Editing a nanobody against a Herbaspirillum DUF4224 protein

The target was a DUF4224 domain-containing protein from Herbaspirillum.

Target sequence: MFLNDEELFELTGKQRASSQQKALNQMGITFRVRADGKTLVLKETIHQLFSEKPPSTPKREFKMNLEKAK

Starting nanobody (VHH), numbered sequentially: QVQLQESGGGLVQAGGSLRLSCTASGRTDSLNPMGWFRQAPGKEREFVATVSRSGGSTDYADSVKGRFTISRDNAKNTVYLQMNSLKPEDTAVYYCAALEIDLSRGPTFSHYWGQGTQVTVSS

Predicted starting complex, target first:
Amino acid sequence: MFLNDEELFELTGKQRASSQQKALNQMGITFRVRADGKTLVLKETIHQLFSEKPPSTPKREFKMNLEKAK
Amino acid sequence: QVQLQESGGGLVQAGGSLRLSCTASGRTDSLNPMGWFRQAPGKEREFVATVSRSGGSTDYADSVKGRFTISRDNAKNTVYLQMNSLKPEDTAVYYCAALEIDLSRGPTFSHYWGQGTQVTVSS
Repeated sequence: MFLNDEELFELTGKQRASSQQKALNQMGITFRVRADGKTLVLKETIHQLFSEKPPSTPKREFKMNLEKAK
Repeated sequence: QVQLQESGGGLVQAGGSLRLSCTASGRTDSLNPMGWFRQAPGKEREFVATVSRSGGSTDYADSVKGRFTISRDNAKNTVYLQMNSLKPEDTAVYYCAALEIDLSRGPTFSHYWGQGTQVTVSS
């Protein structure tokens, strides 16, 4: 399912949703934003990071792409 | 630079138990999460279990839930996988893995893998 608040803090080093989203964008980690602004990251996305190439540039789009649905 | 070394693999009869250990050396204070993957002959590597740096958050593949327990001892830089009720289908090379977030140069990540330890479950 989704990461809880503790897991999101451990992943991003941030507690505020906007700061979490900025960090996730720069890491190239797929996320969604819930209607109330909460950051959502699937646990399966974290498992996939072990096999993914890290991003070569820190710049990322501010909003999440739909590539996580593949 | 991080190095991961697995131990504890071996041959065991079905229904038996093994405990794997993975010791991290080098810059270990940023490793989060750590975990185990496995690869059977002719198959792709698959996720087994992960554990957060605090040890409070764990995740398991459905195929091992209730039989395997992951834990972490940060004082020893070691992650354990307790494998109970082993089945022949659990036969694989088990790899320790870790993610590292490098916040000092911006939010990036690295991944590290151990060399693997063989687990063989005979019927």

All structures and binding effects described here were computed, not measured.

The first step changed F to Y at position 109 in the binder's CDR3, where F109 lay against target L49 and P55. The edit was predicted to improve binding and entered the working design. Y109 touched target M27, L49 and P54, while binder L103 gained target T12 and binder I101 lost target M27. The benefit may have come from this resettling of the loop.

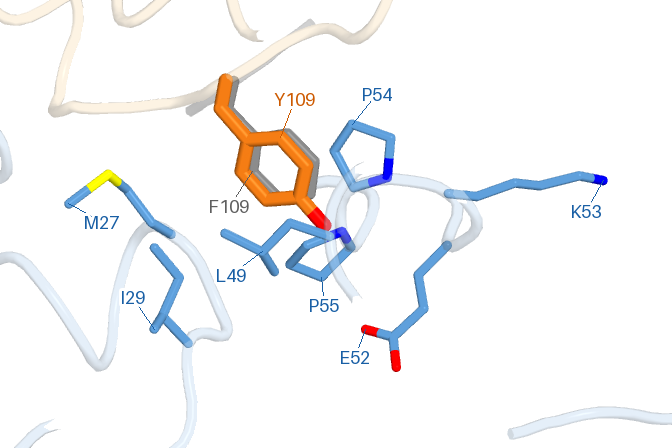
F to Y at position 109 near target M27, L49, P54 and P55, with the old side chain gray, the new one orange and target residues blue. These views use one predicted model apiece and draw its polar contacts as dashes; the text counts only contacts that most of the models share.

Step 2 changed S to Y at position 52 in CDR2, where serine only grazed target E10. Predicted affinity rose, and the edit was kept. Y52 rested on target E7 and E10, and binder N32 and the backbone of binder R53 gained hydrogen bonds to E10. The ring probably filled space that serine had left open.

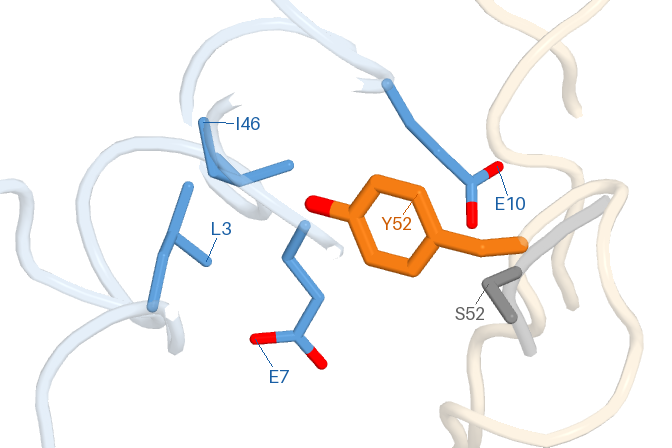
S to Y at position 52, with target E7 and E10.

Step 3 changed G to L at position 106 and H to L at position 111, both in CDR3. G106 had brushed target Q26, while H111 touched target F50 and hydrogen-bonded to the backbone of F50 and E52. The pair scored below the working design and was dropped. The binder shifted on the target, L106 found no stable partner, and L111 kept only the packing against F50. Leucine's side chain cannot form hydrogen bonds, a plausible cost, though losing a flexible glycine may also have mattered.

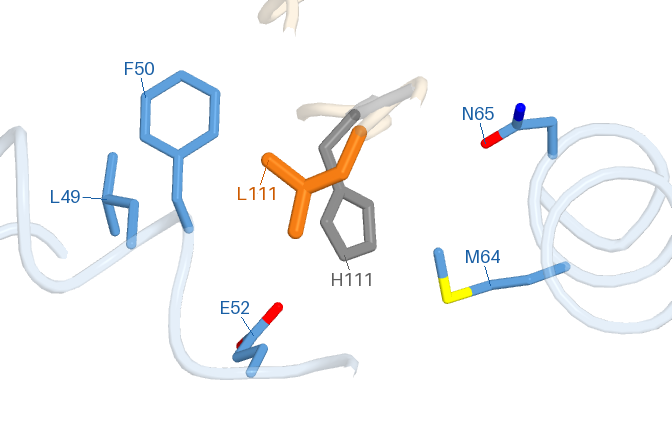
H to L at position 111 near target F50 and E52, with the old binder overlaid on the new pose.

Step 4 combined P to R at position 33 (CDR1), Y to M at position 52, R to N at position 53 (CDR2) and T to D at position 108 (CDR3). P33 had touched target F50, Y52 lay on target E7 and E10, the R53 backbone bonded to E10, and T108 grazed target M27. Predicted affinity fell, and none was kept. R33 formed a salt bridge with target E7 and M52 still packed there, but N53 had no lasting contact and binder S54 lost its bond to E10. Disruption around that glutamate may have outweighed the new charge pair.

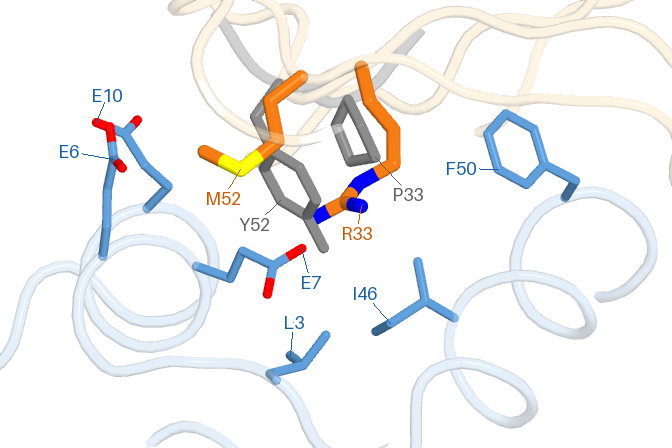
Y to M at position 52 and P to R at position 33, with target E7, E10 and F50.

Step 5 changed A to M at position 97, a CDR3 residue resting on target F50. The edit was predicted to impair binding, so alanine stayed. M97 still touched F50, but binder H111 lost its packing there and its bond to the target E52 backbone, and binder Y109 lost target P54. The longer side chain probably crowded its neighbours.

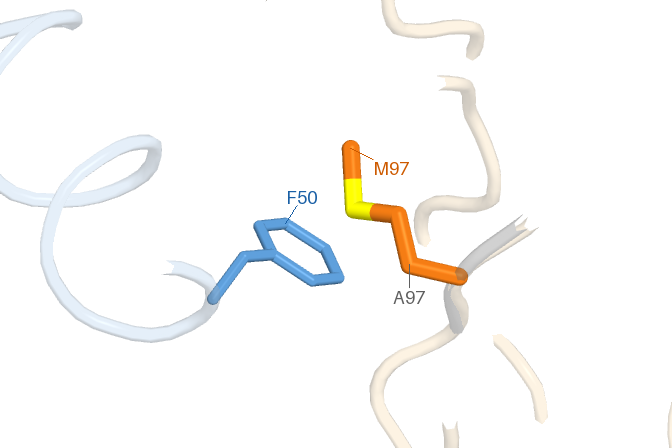
A to M at position 97 beside target F50, with the old binder overlaid on the new pose.

Step 6 changed T to Q at position 108, which scarcely reached target M27. The variant scored about level with the working design and was not adopted. Glutamine made the same marginal contact, suggesting that this side chain contributed little to the interface.

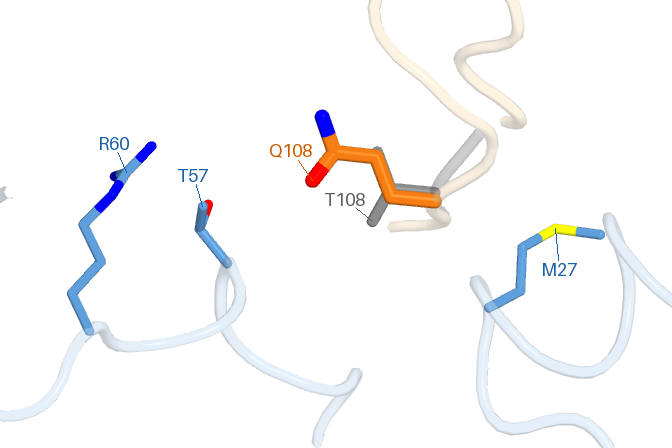
T to Q at position 108, with target M27, T57 and R60.

Step 7 paired T to D at position 58 (CDR2) with A to Y at position 98 (CDR3). The old residues had only skimmed target K43 and F50, respectively. Predicted affinity fell, and both edits were discarded. The new side chains remained peripheral, but binder N32, Y52 and S54 lost interactions with target E10. The harm was probably indirect and could not be assigned to either edit.

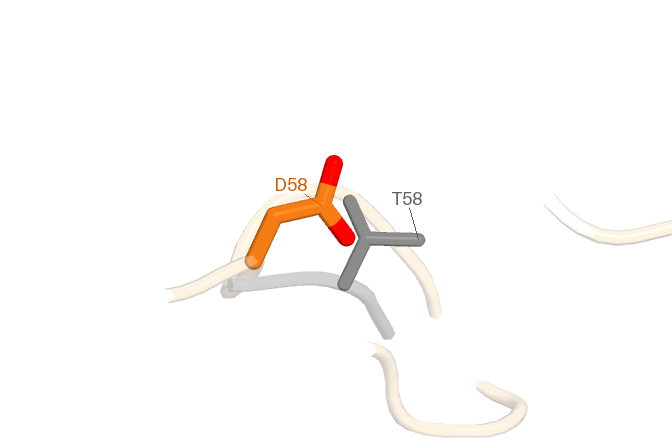
T to D at position 58, with no target residue near enough to draw.

Step 8 changed Y to F at position 109, where tyrosine by now touched target M27, I29, L49 and P54. Predicted affinity was essentially unchanged, and Y109 stayed. Phenylalanine kept only L49 and P54. Despite the first step's result, the hydroxyl seemed dispensable in this background, a difference the contacts did not explain.

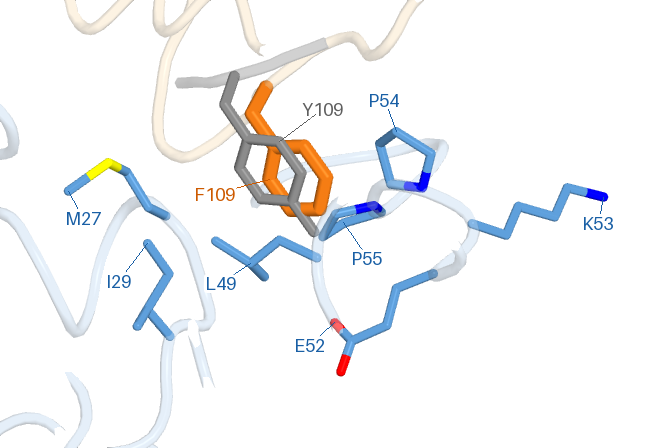
Y to F at position 109, with target M27, I29, L49 and P54.

Step 9 changed N to R at position 32 in CDR1, where asparagine hydrogen-bonded to target E10. The result scored on a par with the working design, which kept N32. Arginine lay against E10 without forming a salt bridge, so packing may simply have substituted for the hydrogen bond.

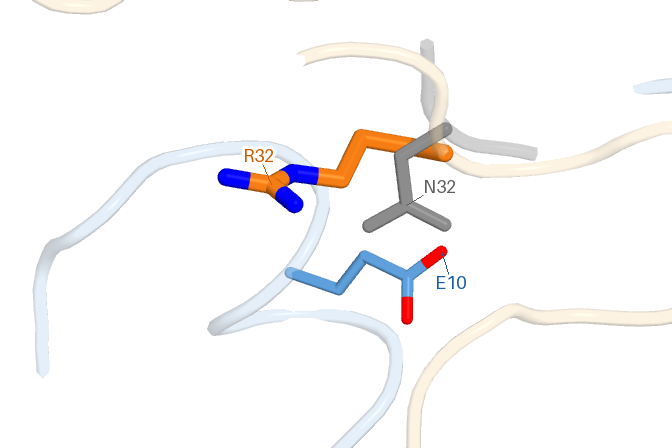
N to R at position 32 beside target E10.

Step 10 changed L to F at position 99 in CDR3, where leucine sat against target L49 and F50. Predicted affinity fell sharply, and the edit was dropped. F99 retained those partners and added target L11, but binder Y109 lost target L49. A rigid ring probably fitted this hydrophobic site poorly, even though it reached further.

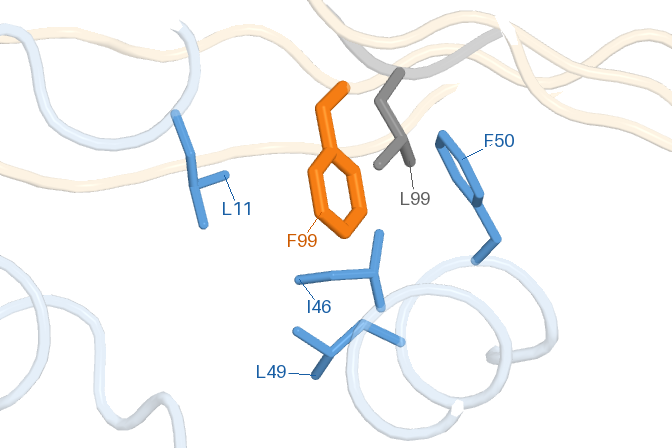
L to F at position 99, with target L11, L49 and F50.

Step 11 changed L to Y at position 99, replacing the same contact with target L49 and F50. This scored far below the working design, and leucine stayed. The binder could not be placed reliably, leaving no contacts to interpret, but the result was consistent with a site unsuited to aromatic bulk.

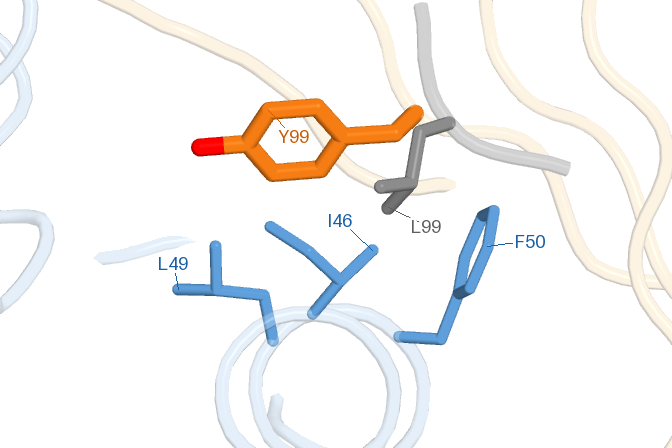
L to Y at position 99, with target I46, L49 and F50.

Step 12 changed Y to H at position 109, whose ring covered target M27, I29, L49 and P54. The edit was predicted to impair binding and was set aside. H109 touched L49 and hydrogen-bonded to the M27 backbone, while binder P107 lost target A23 and M27 and binder P33 lost target F50. A smaller, more polar ring probably suited this nonpolar patch less well.

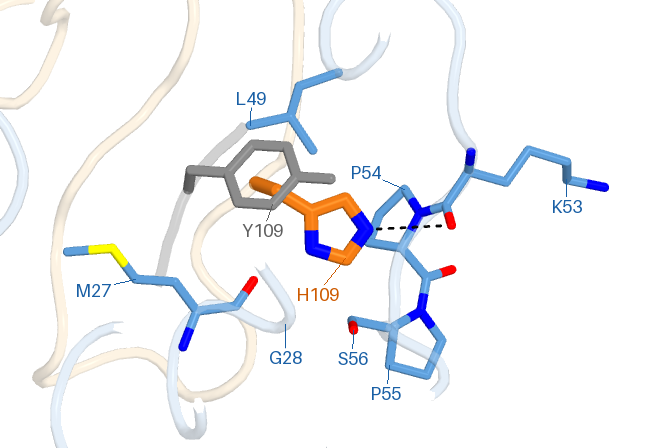
Y to H at position 109, with target M27, L49 and P54.

Step 13 combined Y to P at position 52 with three CDR3 edits: I to V at position 101, L to A at position 103 and T to K at position 108. Y52 had touched target E7 and E10, I101 target L11, and L103 target T12, while T108 grazed target M27. Predicted affinity fell steeply, and the set was discarded. No dependable binding arrangement emerged. Trimming hydrophobic side chains and constraining CDR2 with proline could each have contributed.

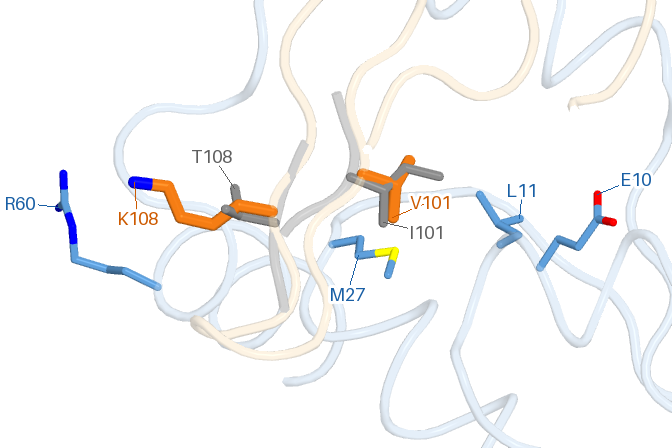
T to K at position 108 and I to V at position 101, with target L11 and M27.

Step 14 changed A to K at position 98 and L to I at position 99. A98 had hardly met target F50, whereas L99 rested on target L49 and F50. The pair scored far below the working design and was dropped. Both positions kept their contacts, but binder N32 lost its bond to target E10 and binder P33 lost target F50. Either the long, charged lysine or isoleucine's different branching might have disturbed the fit.

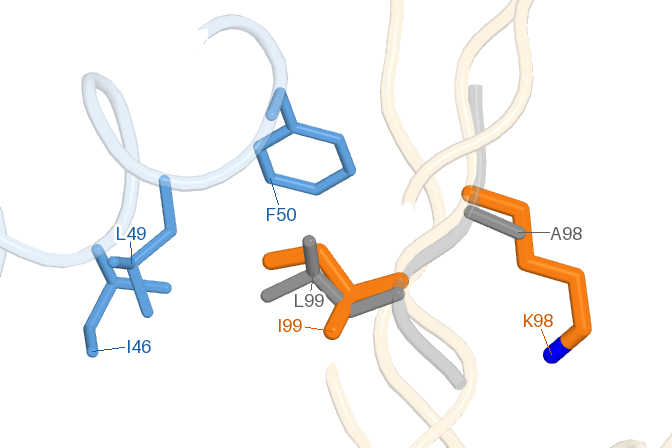
L to I at position 99 and A to K at position 98, with target L49 and F50.

Step 15 changed Y to F at position 109 and H to N at position 111. Y109 had covered target M27, I29, L49 and P54, and H111 bonded to the target backbone at F50 and E52. Predicted affinity held about steady, and neither edit was adopted. F109 covered a similar patch, and N111 bonded to the backbone of target L49, F50 and E52. Unlike leucine, asparagine apparently could take over histidine's polar role.

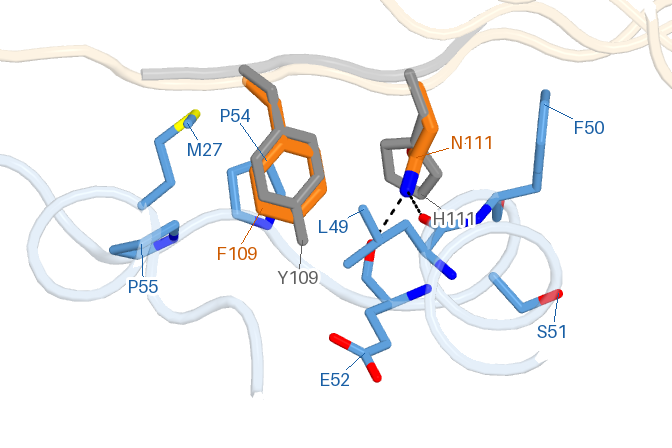
Y to F at position 109 and H to N at position 111, with target M27, L49, F50 and E52.

Step 16 changed L to F at position 103 and H to S at position 111. L103 had touched target T12, and H111 had packed against target F50 while bonding to the backbone there and at E52. The pair was predicted to improve binding and joined the working design. F103 spread across target L11, T12 and G13, while S111 kept the packing and backbone bond at F50. The ring's broader coverage was a plausible cause, although neither edit was tested alone.

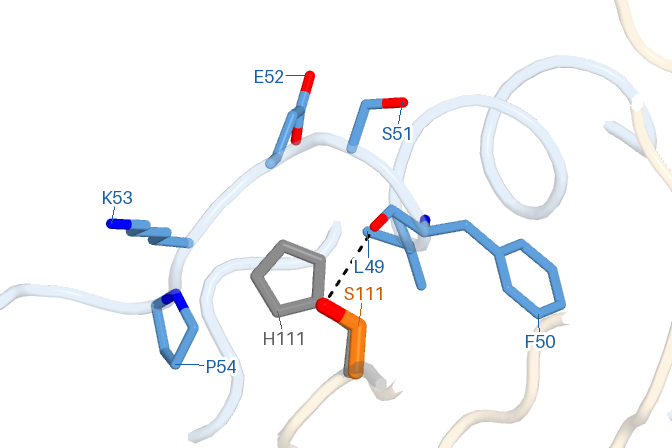
H to S at position 111, with target L49, F50 and E52.

Step 17 combined P to I at position 33, S to R at position 54 (CDR2), G to P at position 106 and T to S at position 108. P33 had touched target F50 and S54 bonded to target E10, while G106 skimmed target Q26 and T108 skimmed target M27 and P54. The set scored above the working design and was carried forward. I33 kept F50, P106 settled against Q26, and S108 stayed peripheral. R54 lay on E10, which gained hydrogen bonds from the backbones of binder R54 and G55. Those bonds or a stiffer CDR3 may have helped, but no edit was isolated.

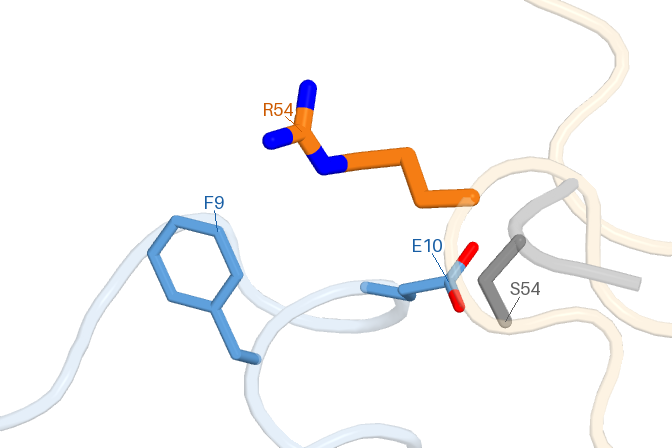
S to R at position 54, with target F9 and E10.

Step 18 changed R to S at position 54, F to Y at position 103, Y to F at position 109 and S to D at position 111. On the target, the old residues had engaged E10, the stretch from L11 to G13, the patch around M27 and L49, and F50, respectively. Predicted affinity barely moved, so the working design stood. S54 bonded to target E10, Y103 to its backbone and D111 to the target S51 backbone, while F109 lost target P54. Binder R53 gained a salt bridge with E10 as the CDR2 backbone bonds to it disappeared, suggesting a roughly even exchange.

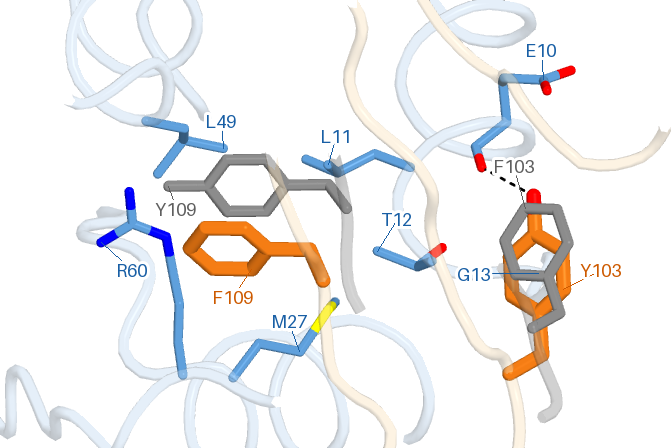
Y to F at position 109 and F to Y at position 103, with target E10, T12, M27 and L49.

Step 19 changed Y to W at position 109, where tyrosine lay on target M27, I29, L49 and P54. The variant scored about the same as the working design, and Y109 remained. Tryptophan also reached target E52 and K53 and bonded to the M27 backbone, but binder I101 lost target L11, which may have offset the gains.

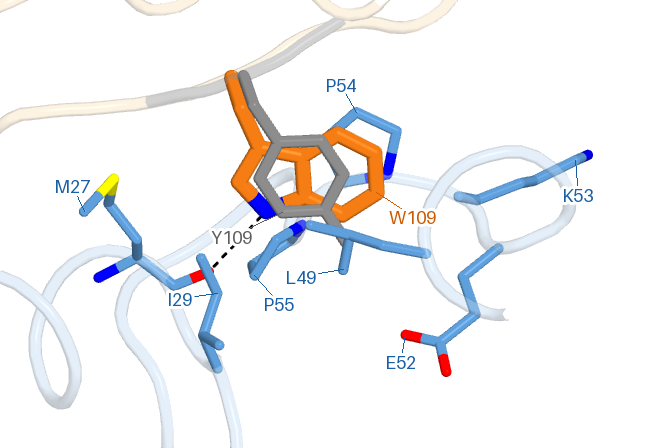
Y to W at position 109, with target M27, I29, L49, E52, K53 and P54.

The best design was the one from step 17, which scored far above the start. It carried the new binder residues I33, Y52, R54, F103, P106, S108, Y109 and S111.

Final sequence: QVQLQESGGGLVQAGGSLRLSCTASGRTDSLNIMGWFRQAPGKEREFVATVYRRGGSTDYADSVKGRFTISRDNAKNTVYLQMNSLKPEDTAVYYCAALEIDFSRPPSYSSYWGQGTQVTVSS

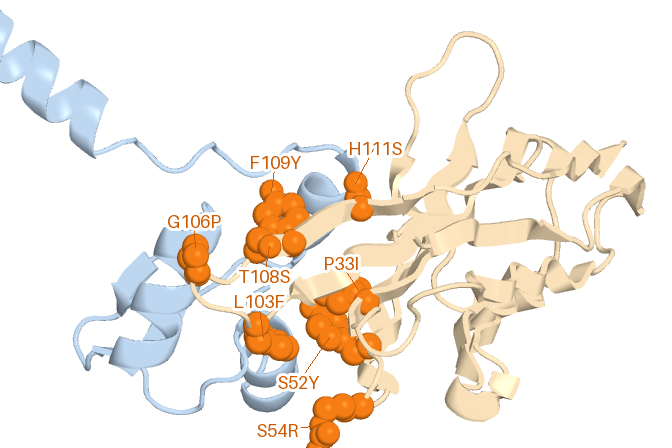
The whole final complex, with the target pale blue, the binder pale orange and side chains that differ from the start as orange spheres.

The predictions favored a snug, largely hydrophobic surround for target F50, supplied in the confidently modelled final complex by binder I33, F37, T50, A97, L99 and W113. Alanine was preferred to methionine at position 97, and every replacement of L99, alone or paired, carried a large predicted cost. Beside this core, the predictions favored a large aromatic residue (Y, F or W, over H) at binder position 109 against target L49 and its neighbours, and a polar side chain at position 111 that could bond to the target backbone. Binder F47 and D59, never edited, held target H47.

Around target E7 and E10, the predictions favored tyrosine at binder position 52 and hydrogen bonds from CDR2. Binder F103 over target L11 to G13 and binder P106 against target Q26 were favored too, though only within combined edits. The predictions argued against extra bulk at binder positions 97 to 99 (position 98 was tested only in pairs) and against loosening the hold on target E10, and adding a salt bridge did not guarantee higher predicted affinity.